User: A tryptophan sits in a helix of this target, a Streptomyces helix-turn-helix transcriptional regulator. How does the binder meet it?

Target: MNPPTPPTEYSEAFGPWLGRQLRRAGMSQADLADQLGTTRATVSAWITGRAQPHAETRARIAAALATTKPC

Starting minibinder: MSLSKLMMVQMRAELTAKDGKKESRYFVVQIIDNEVTILFEDGIVTVFEAETIEEAGERIFKILRRKYKGYKPETIKEAVDRLVKELEELAKAS

Structure prediction before any mutation:
Amino acid sequence: MNPPTPPTEYSEAFGPWLGRQLRRAGMSQADLADQLGTTRATVSAWITGRAQPHAETRARIAAALATTKPC
Amino acid sequence: MSLSKLMMVQMRAELTAKDGKKESRYFVVQIIDNEVTILFEDGIVTVFEAETIEEAGERIFKILRRKYKGYKPETIKEAVDRLVKELEELAKAS
């Protein structure tokens, strides 16, 4: 039998999720900032929870991550 | 080779509360390979894995029923059915 797997369902805040997505995509915080027309400091604040993006901004972030694909 | 490993749908779920009042709820569903992510309007992100769009829809329905317990399940089901149809269309377009 395989070792225990991670939970099949979990919830988390947007910041930690975003940090994970950047690492998976191989994107830096600066890369995302440039793509969105904002600053690296702002992206860092989102990831750490020091600032919260609005729902519209969260959708723009998700779309930016969606248009990044490996070749 | 599949280049379509990413799907994203912005949903407006028109839910009916058990007292009959109608409300719109917004969320984004993203699928990358087998990982399904729901971005809720309150800033919570829920993640799970699914093998098929049908399985994802069943799981999303259960998640939405827990999150929106005061709403008629049939209106939640209708929203999920629309989401699943849209995901299936995106999968075919890729």

Reply: Binder T37, L39 and V45 pack against that tryptophan, W17, while the binder's fourth strand pairs with target residues Y10 to F14. Nothing here is measured: structures and outcomes alike are computed predictions.

User: What does I32Q+V45S do to the binder?

Reply: It ranks far lower, with no reliable pose. V45 covers target F14 and W17, and second-strand I32 grazes target Q21 and R24. A small, polar serine probably suits the aromatic patch poorly, though either mutation could be responsible.

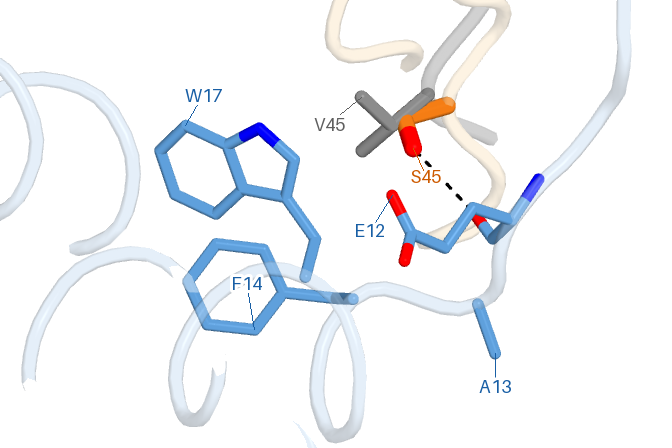
V45S near target E12, F14 and W17, with the old side chain gray, the new one orange and target residues blue. In every panel, a dashed line is a polar contact in that particular model; the discussion ignores those that don't recur across predictions.

User: And E35D+V47A?

Reply: Predicted affinity is lower. On the third strand, the shorter aspartate loses the salt bridge to target R24. Alanine keeps the backbone bond and packing with target Y10, but offers less nonpolar surface.

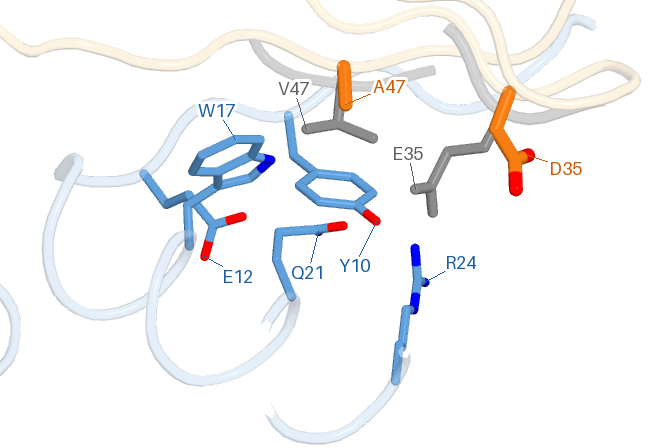
V47A and E35D near target Y10, W17 and R24.

User: What about M8L+E54K?

Reply: The ranking is essentially level, so the starting design stays. First-strand M8 touches target A62 and A63, leucine only A62. Helical position 54 has no lasting target contact with either charge.

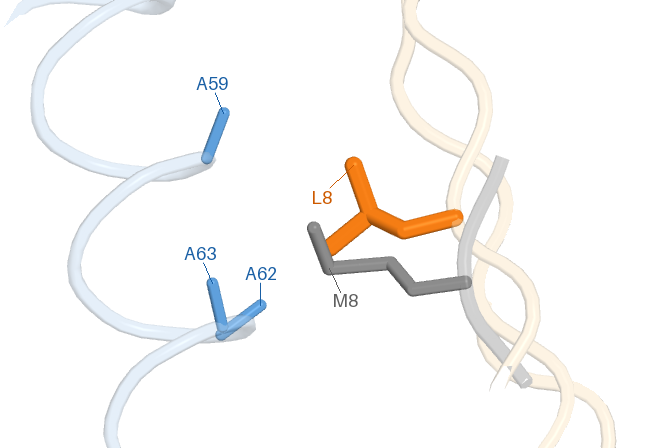
M8L beside target A59, A62 and A63.

User: How does G43L+I44T+V45L fare?

Reply: The modelled interface deteriorates sharply, leaving no trustworthy pose. In the fourth strand, G43 and V45 bond to the backbone of target F14 and E12, while I44 only brushes the target. Larger side chains may crowd this pairing.

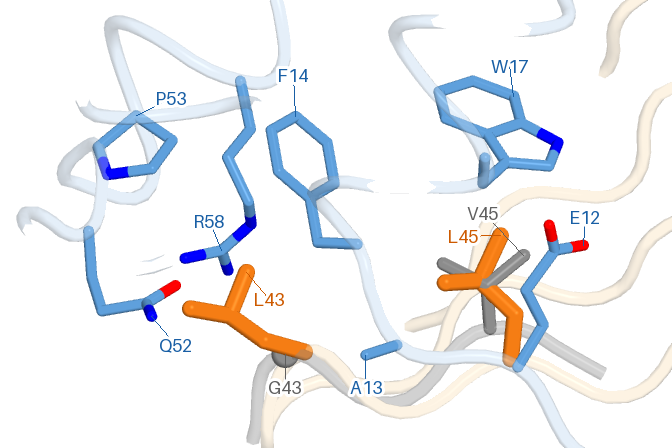
V45L and G43L near target E12, F14, W17 and R58.

User: And F40Q+T46Y?

Reply: This variant ranks much lower. Position 40 gains a backbone hydrogen bond to target R58, but tyrosine loses threonine's hydrogen bond to target S11 and its packing on E9. Binder R59 also releases E9, plausibly outweighing a new salt bridge from binder E35 to target R20.

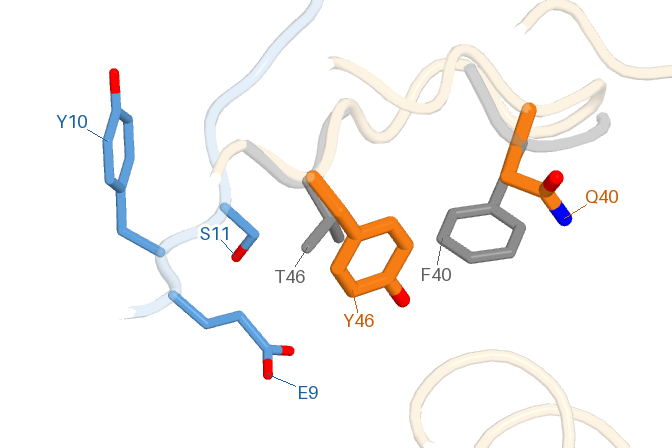
T46Y and F40Q, with target E9, Y10 and S11.

User: What happens with M8V+E49R?

Reply: It ranks higher and becomes the best design so far. Valine still packs on target A62 and A63, and position 49 stays clear of the target. Binder Q30 now packs on A62 and bonds to its backbone, while I32 reaches target A66. The compact valine may let the sheet settle closer, although binder L39 loses target F14 and R59 loses E9.

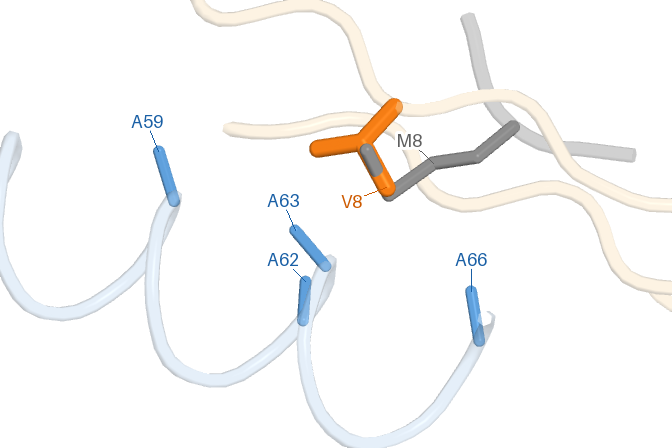
M8V beside target A62, A63 and A66.

User: Building on that, Q10M+L39I+E41D?

Reply: Predicted affinity is higher, so all three carry forward. Position 10 shifts from target A59 to A55 and E56. Isoleucine, whose branching suits strands, adds target F14 to its W17 and R58 contacts. Loop residue 41 loses its backbone bond to R58, perhaps offset by the added packing.

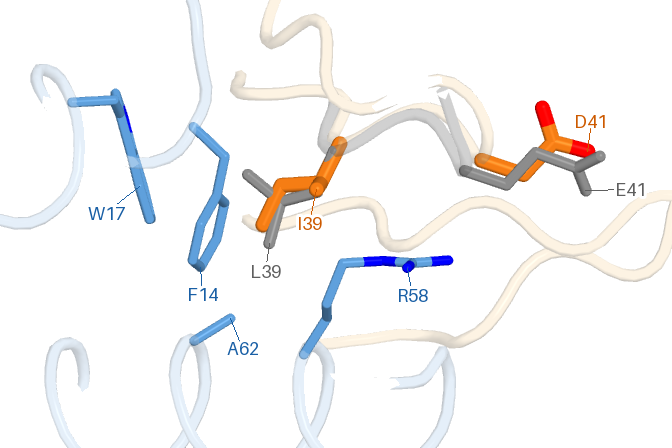
L39I and E41D near target F14, W17 and R58.

User: What of I39H+R49K+R59K?

Reply: Predicted affinity is far lower. Histidine still meets target F14 and W17, but is more polar and loses R58. Lysine 59 drops the salt bridge that arginine had regained with target E9, and binder Q30 loses its hydrogen bond. Position 49 skims target T8 either way.

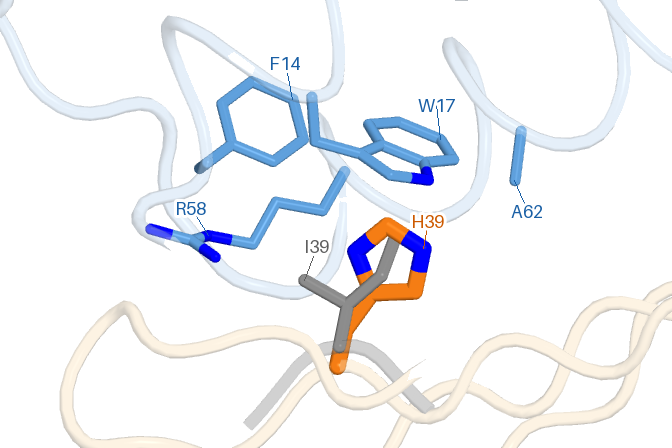
I39H beside target F14, W17 and R58.

User: And V28A+E35G+R49E?

Reply: The modelled interface deteriorates. Alanine keeps the second strand's contacts with target R58 and A59, and position 49 still skims T8. Glycine forfeits the salt bridge to target R24, a plausible cost despite new contacts from binder Y26 and Q30.

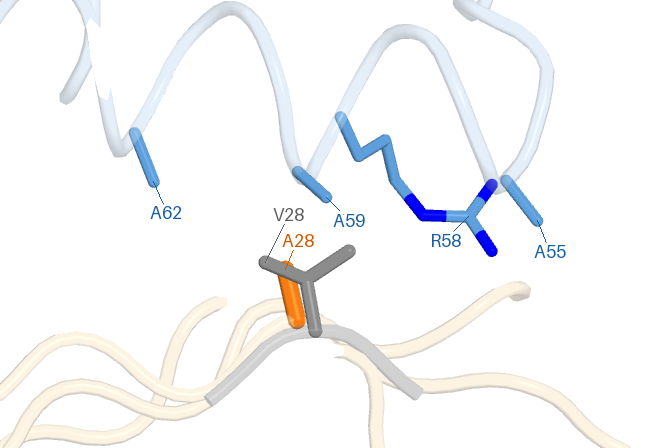
V28A beside target R58, A59 and A62.

User: How about Q30W+D41H+V45R?

Reply: It ranks far lower, without a dependable pose. Tryptophan replaces the glutamine bonded to target A62, histidine alters a marginal R58 contact, and arginine brings charge to the F14 and W17 patch. Their effects cannot be separated.

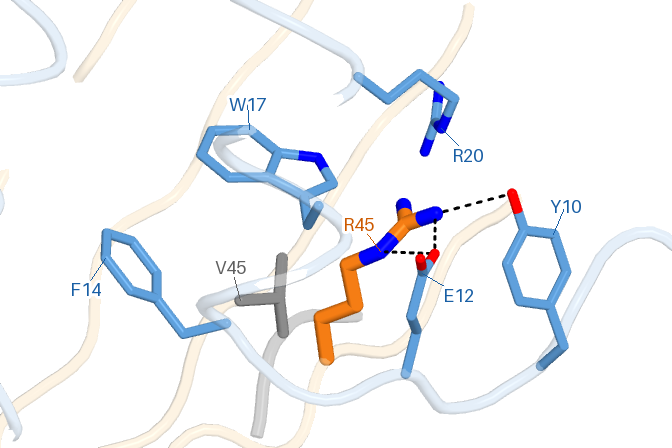
V45R near target E12, F14 and W17.

User: And F40V+V45I+F48L?

Reply: Predicted affinity is much lower, and no convincing pose emerges. Binder F40 grazes target R58, F48 packs on E9, and V45 covers the aromatic pair. Isoleucine may overfill that spot, or losing two phenylalanines may unsettle the binder's fold.

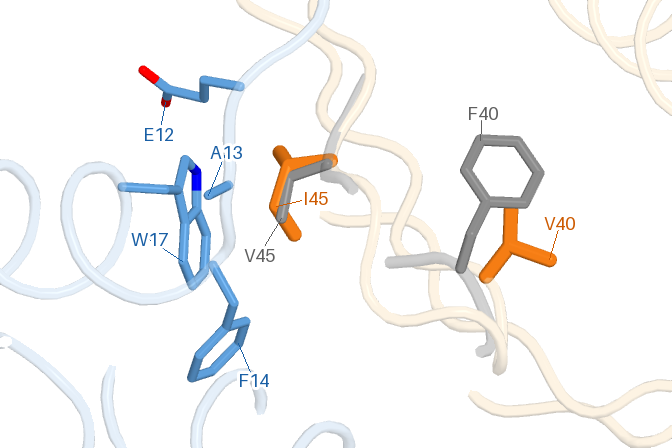
V45I and F40V, with target E12, F14 and W17.

User: What does L6P+F40L+K67H give?

Reply: The modelled interface improves, making this the best design so far. Proline loosens a loop contact with target A66, and position 67 remains away from the target. L40 and D41 both gain backbone hydrogen bonds to target R58, which may explain the improvement.

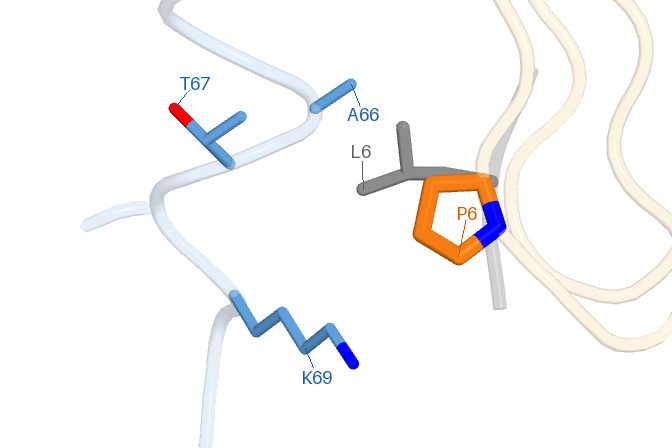
L6P near target A66, T67 and K69.

User: From there, L40G+V47I+R66A?

Reply: It ranks much lower. Flexible glycine loses the bond to target R58, and alanine removes a salt bridge from the binder's first helix to target E9. Isoleucine keeps target Y10 and adds E12, apparently too little compensation.

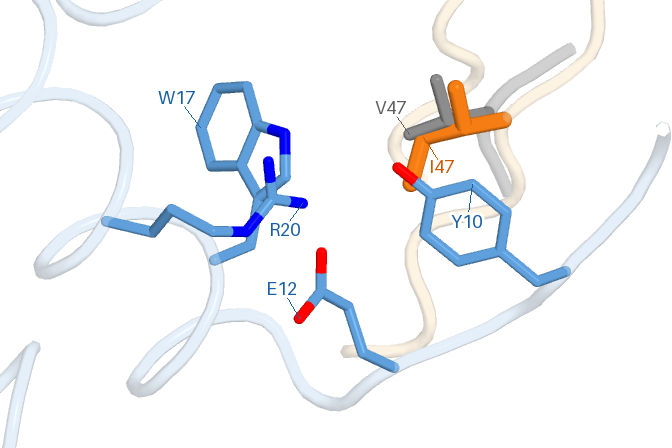
V47I beside target Y10, E12 and W17.

User: And V8I+Q30N+E35Q?

Reply: The modelled interface deteriorates badly. Isoleucine preserves packing on target A62 and A63, but the shorter asparagine loses its hold on A62, and neutral glutamine loses target R24. Those two polar losses are the likelier causes.

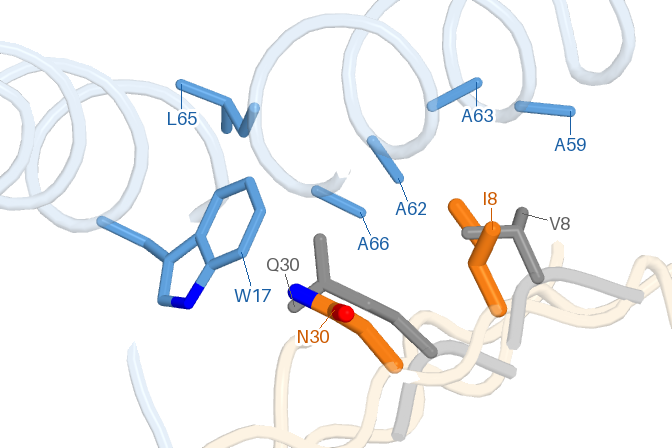
V8I and Q30N near target A62, A63 and A66.

User: What about V28M+D41Y+I44V?

Reply: Predicted affinity is far lower. Methionine trades target R58 for A62, tyrosine adds A55 while keeping its backbone bond, and position 44 stays peripheral. Binder M10 moves from A55 to A59 and Q30 loses its hydrogen bond, suggesting that added bulk displaces neighbours.

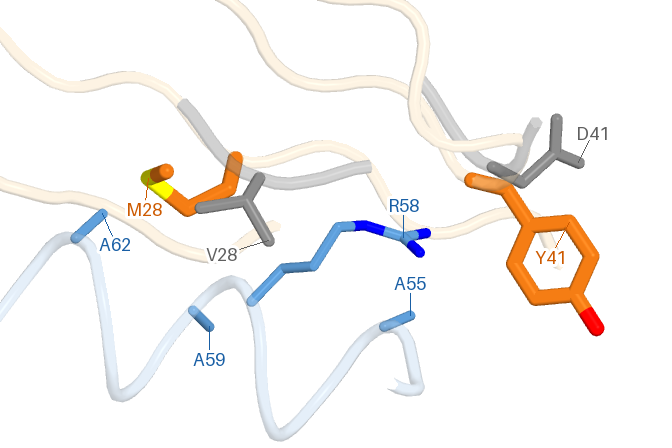
V28M and D41Y beside target A55, R58, A59 and A62.

User: How does V8F+I44E+V45S do?

Reply: It ranks far lower, with no credible pose. Phenylalanine may crowd target A62 and A63, glutamate brings like charge near target E12, and serine again strips nonpolar cover from F14 and W17.

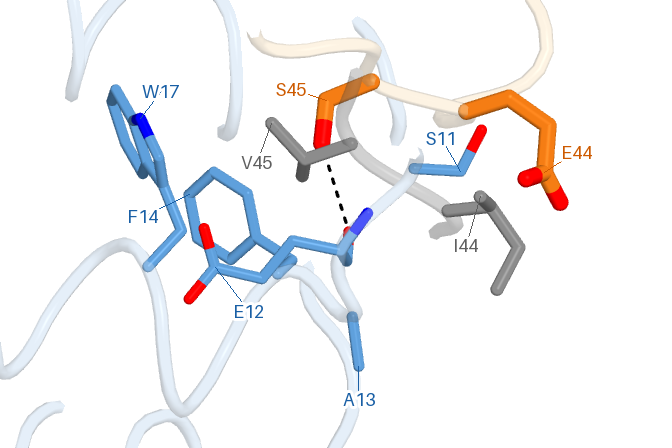
V45S and I44E near target S11, E12, F14 and W17.

User: And P6L+I39F+A93E?

Reply: The modelled interface deteriorates greatly. Leucine restores packing on target A66, phenylalanine adds A62 to F14 and W17, and position 93 stays out of contact. However, binder Q30, L40 and D41 all lose their hydrogen bonds to the target, perhaps because the ring pushes the sheet away.

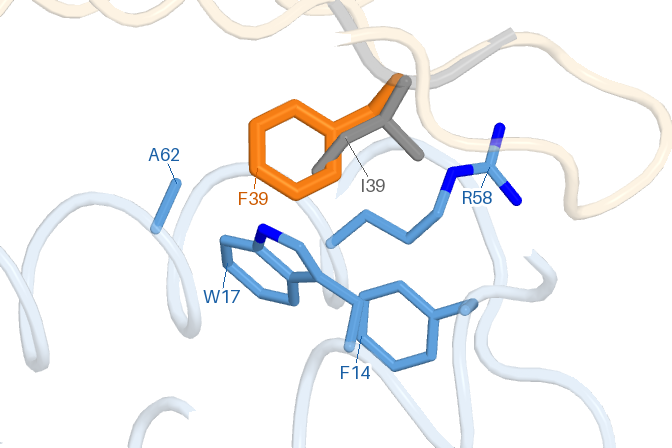
I39F beside target F14, W17, R58 and A62.

User: Which design is best overall?

Reply: The one carrying L6P+M8V+Q10M+L39I+F40L+E41D+E49R+K67H. It ranks far higher than the start, with a confidently predicted interface.

Final design: MSLSKPMVVMMRAELTAKDGKKESRYFVVQIIDNEVTIILDDGIVTVFRAETIEEAGERIFKILRRHYKGYKPETIKEAVDRLVKELEELAKAS

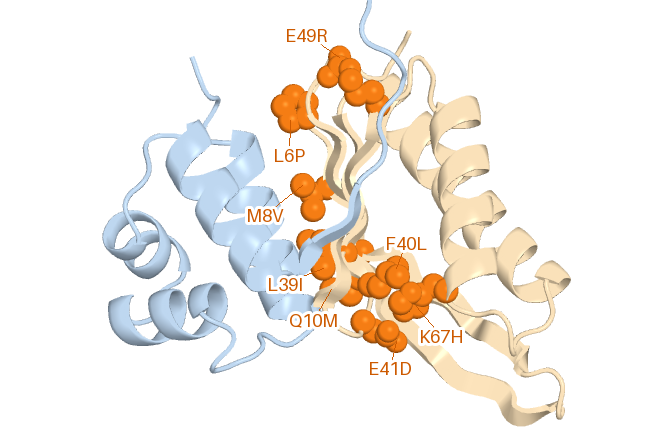
The final complex, with the target pale blue, the binder pale orange and side chains that differ from the start as orange spheres.

User: What does this target want from a binder?

Reply: The predictions favor a strand paired with target Y10 to F14 through binder G43, V45 and V47, with T46 bonding to target S11. Compact branched side chains suit the aromatic patch: T37, I39 and V45 on W17, the last two also on F14. Modest nonpolar residues, V8 and V28, suit the target's alanine-rich helix.

Around that core, they favor binder Q30 bonding to target A62, the backbones of 40 and 41 bonding to target R58, glutamate at 35 for target R24, and arginines at 59 and 66 for target E9.

They disfavor replacing V45, putting rings at 39, shortening or neutralizing E35, and adding bulk against the helix. Mutations always came in groups, so each preference is an inference.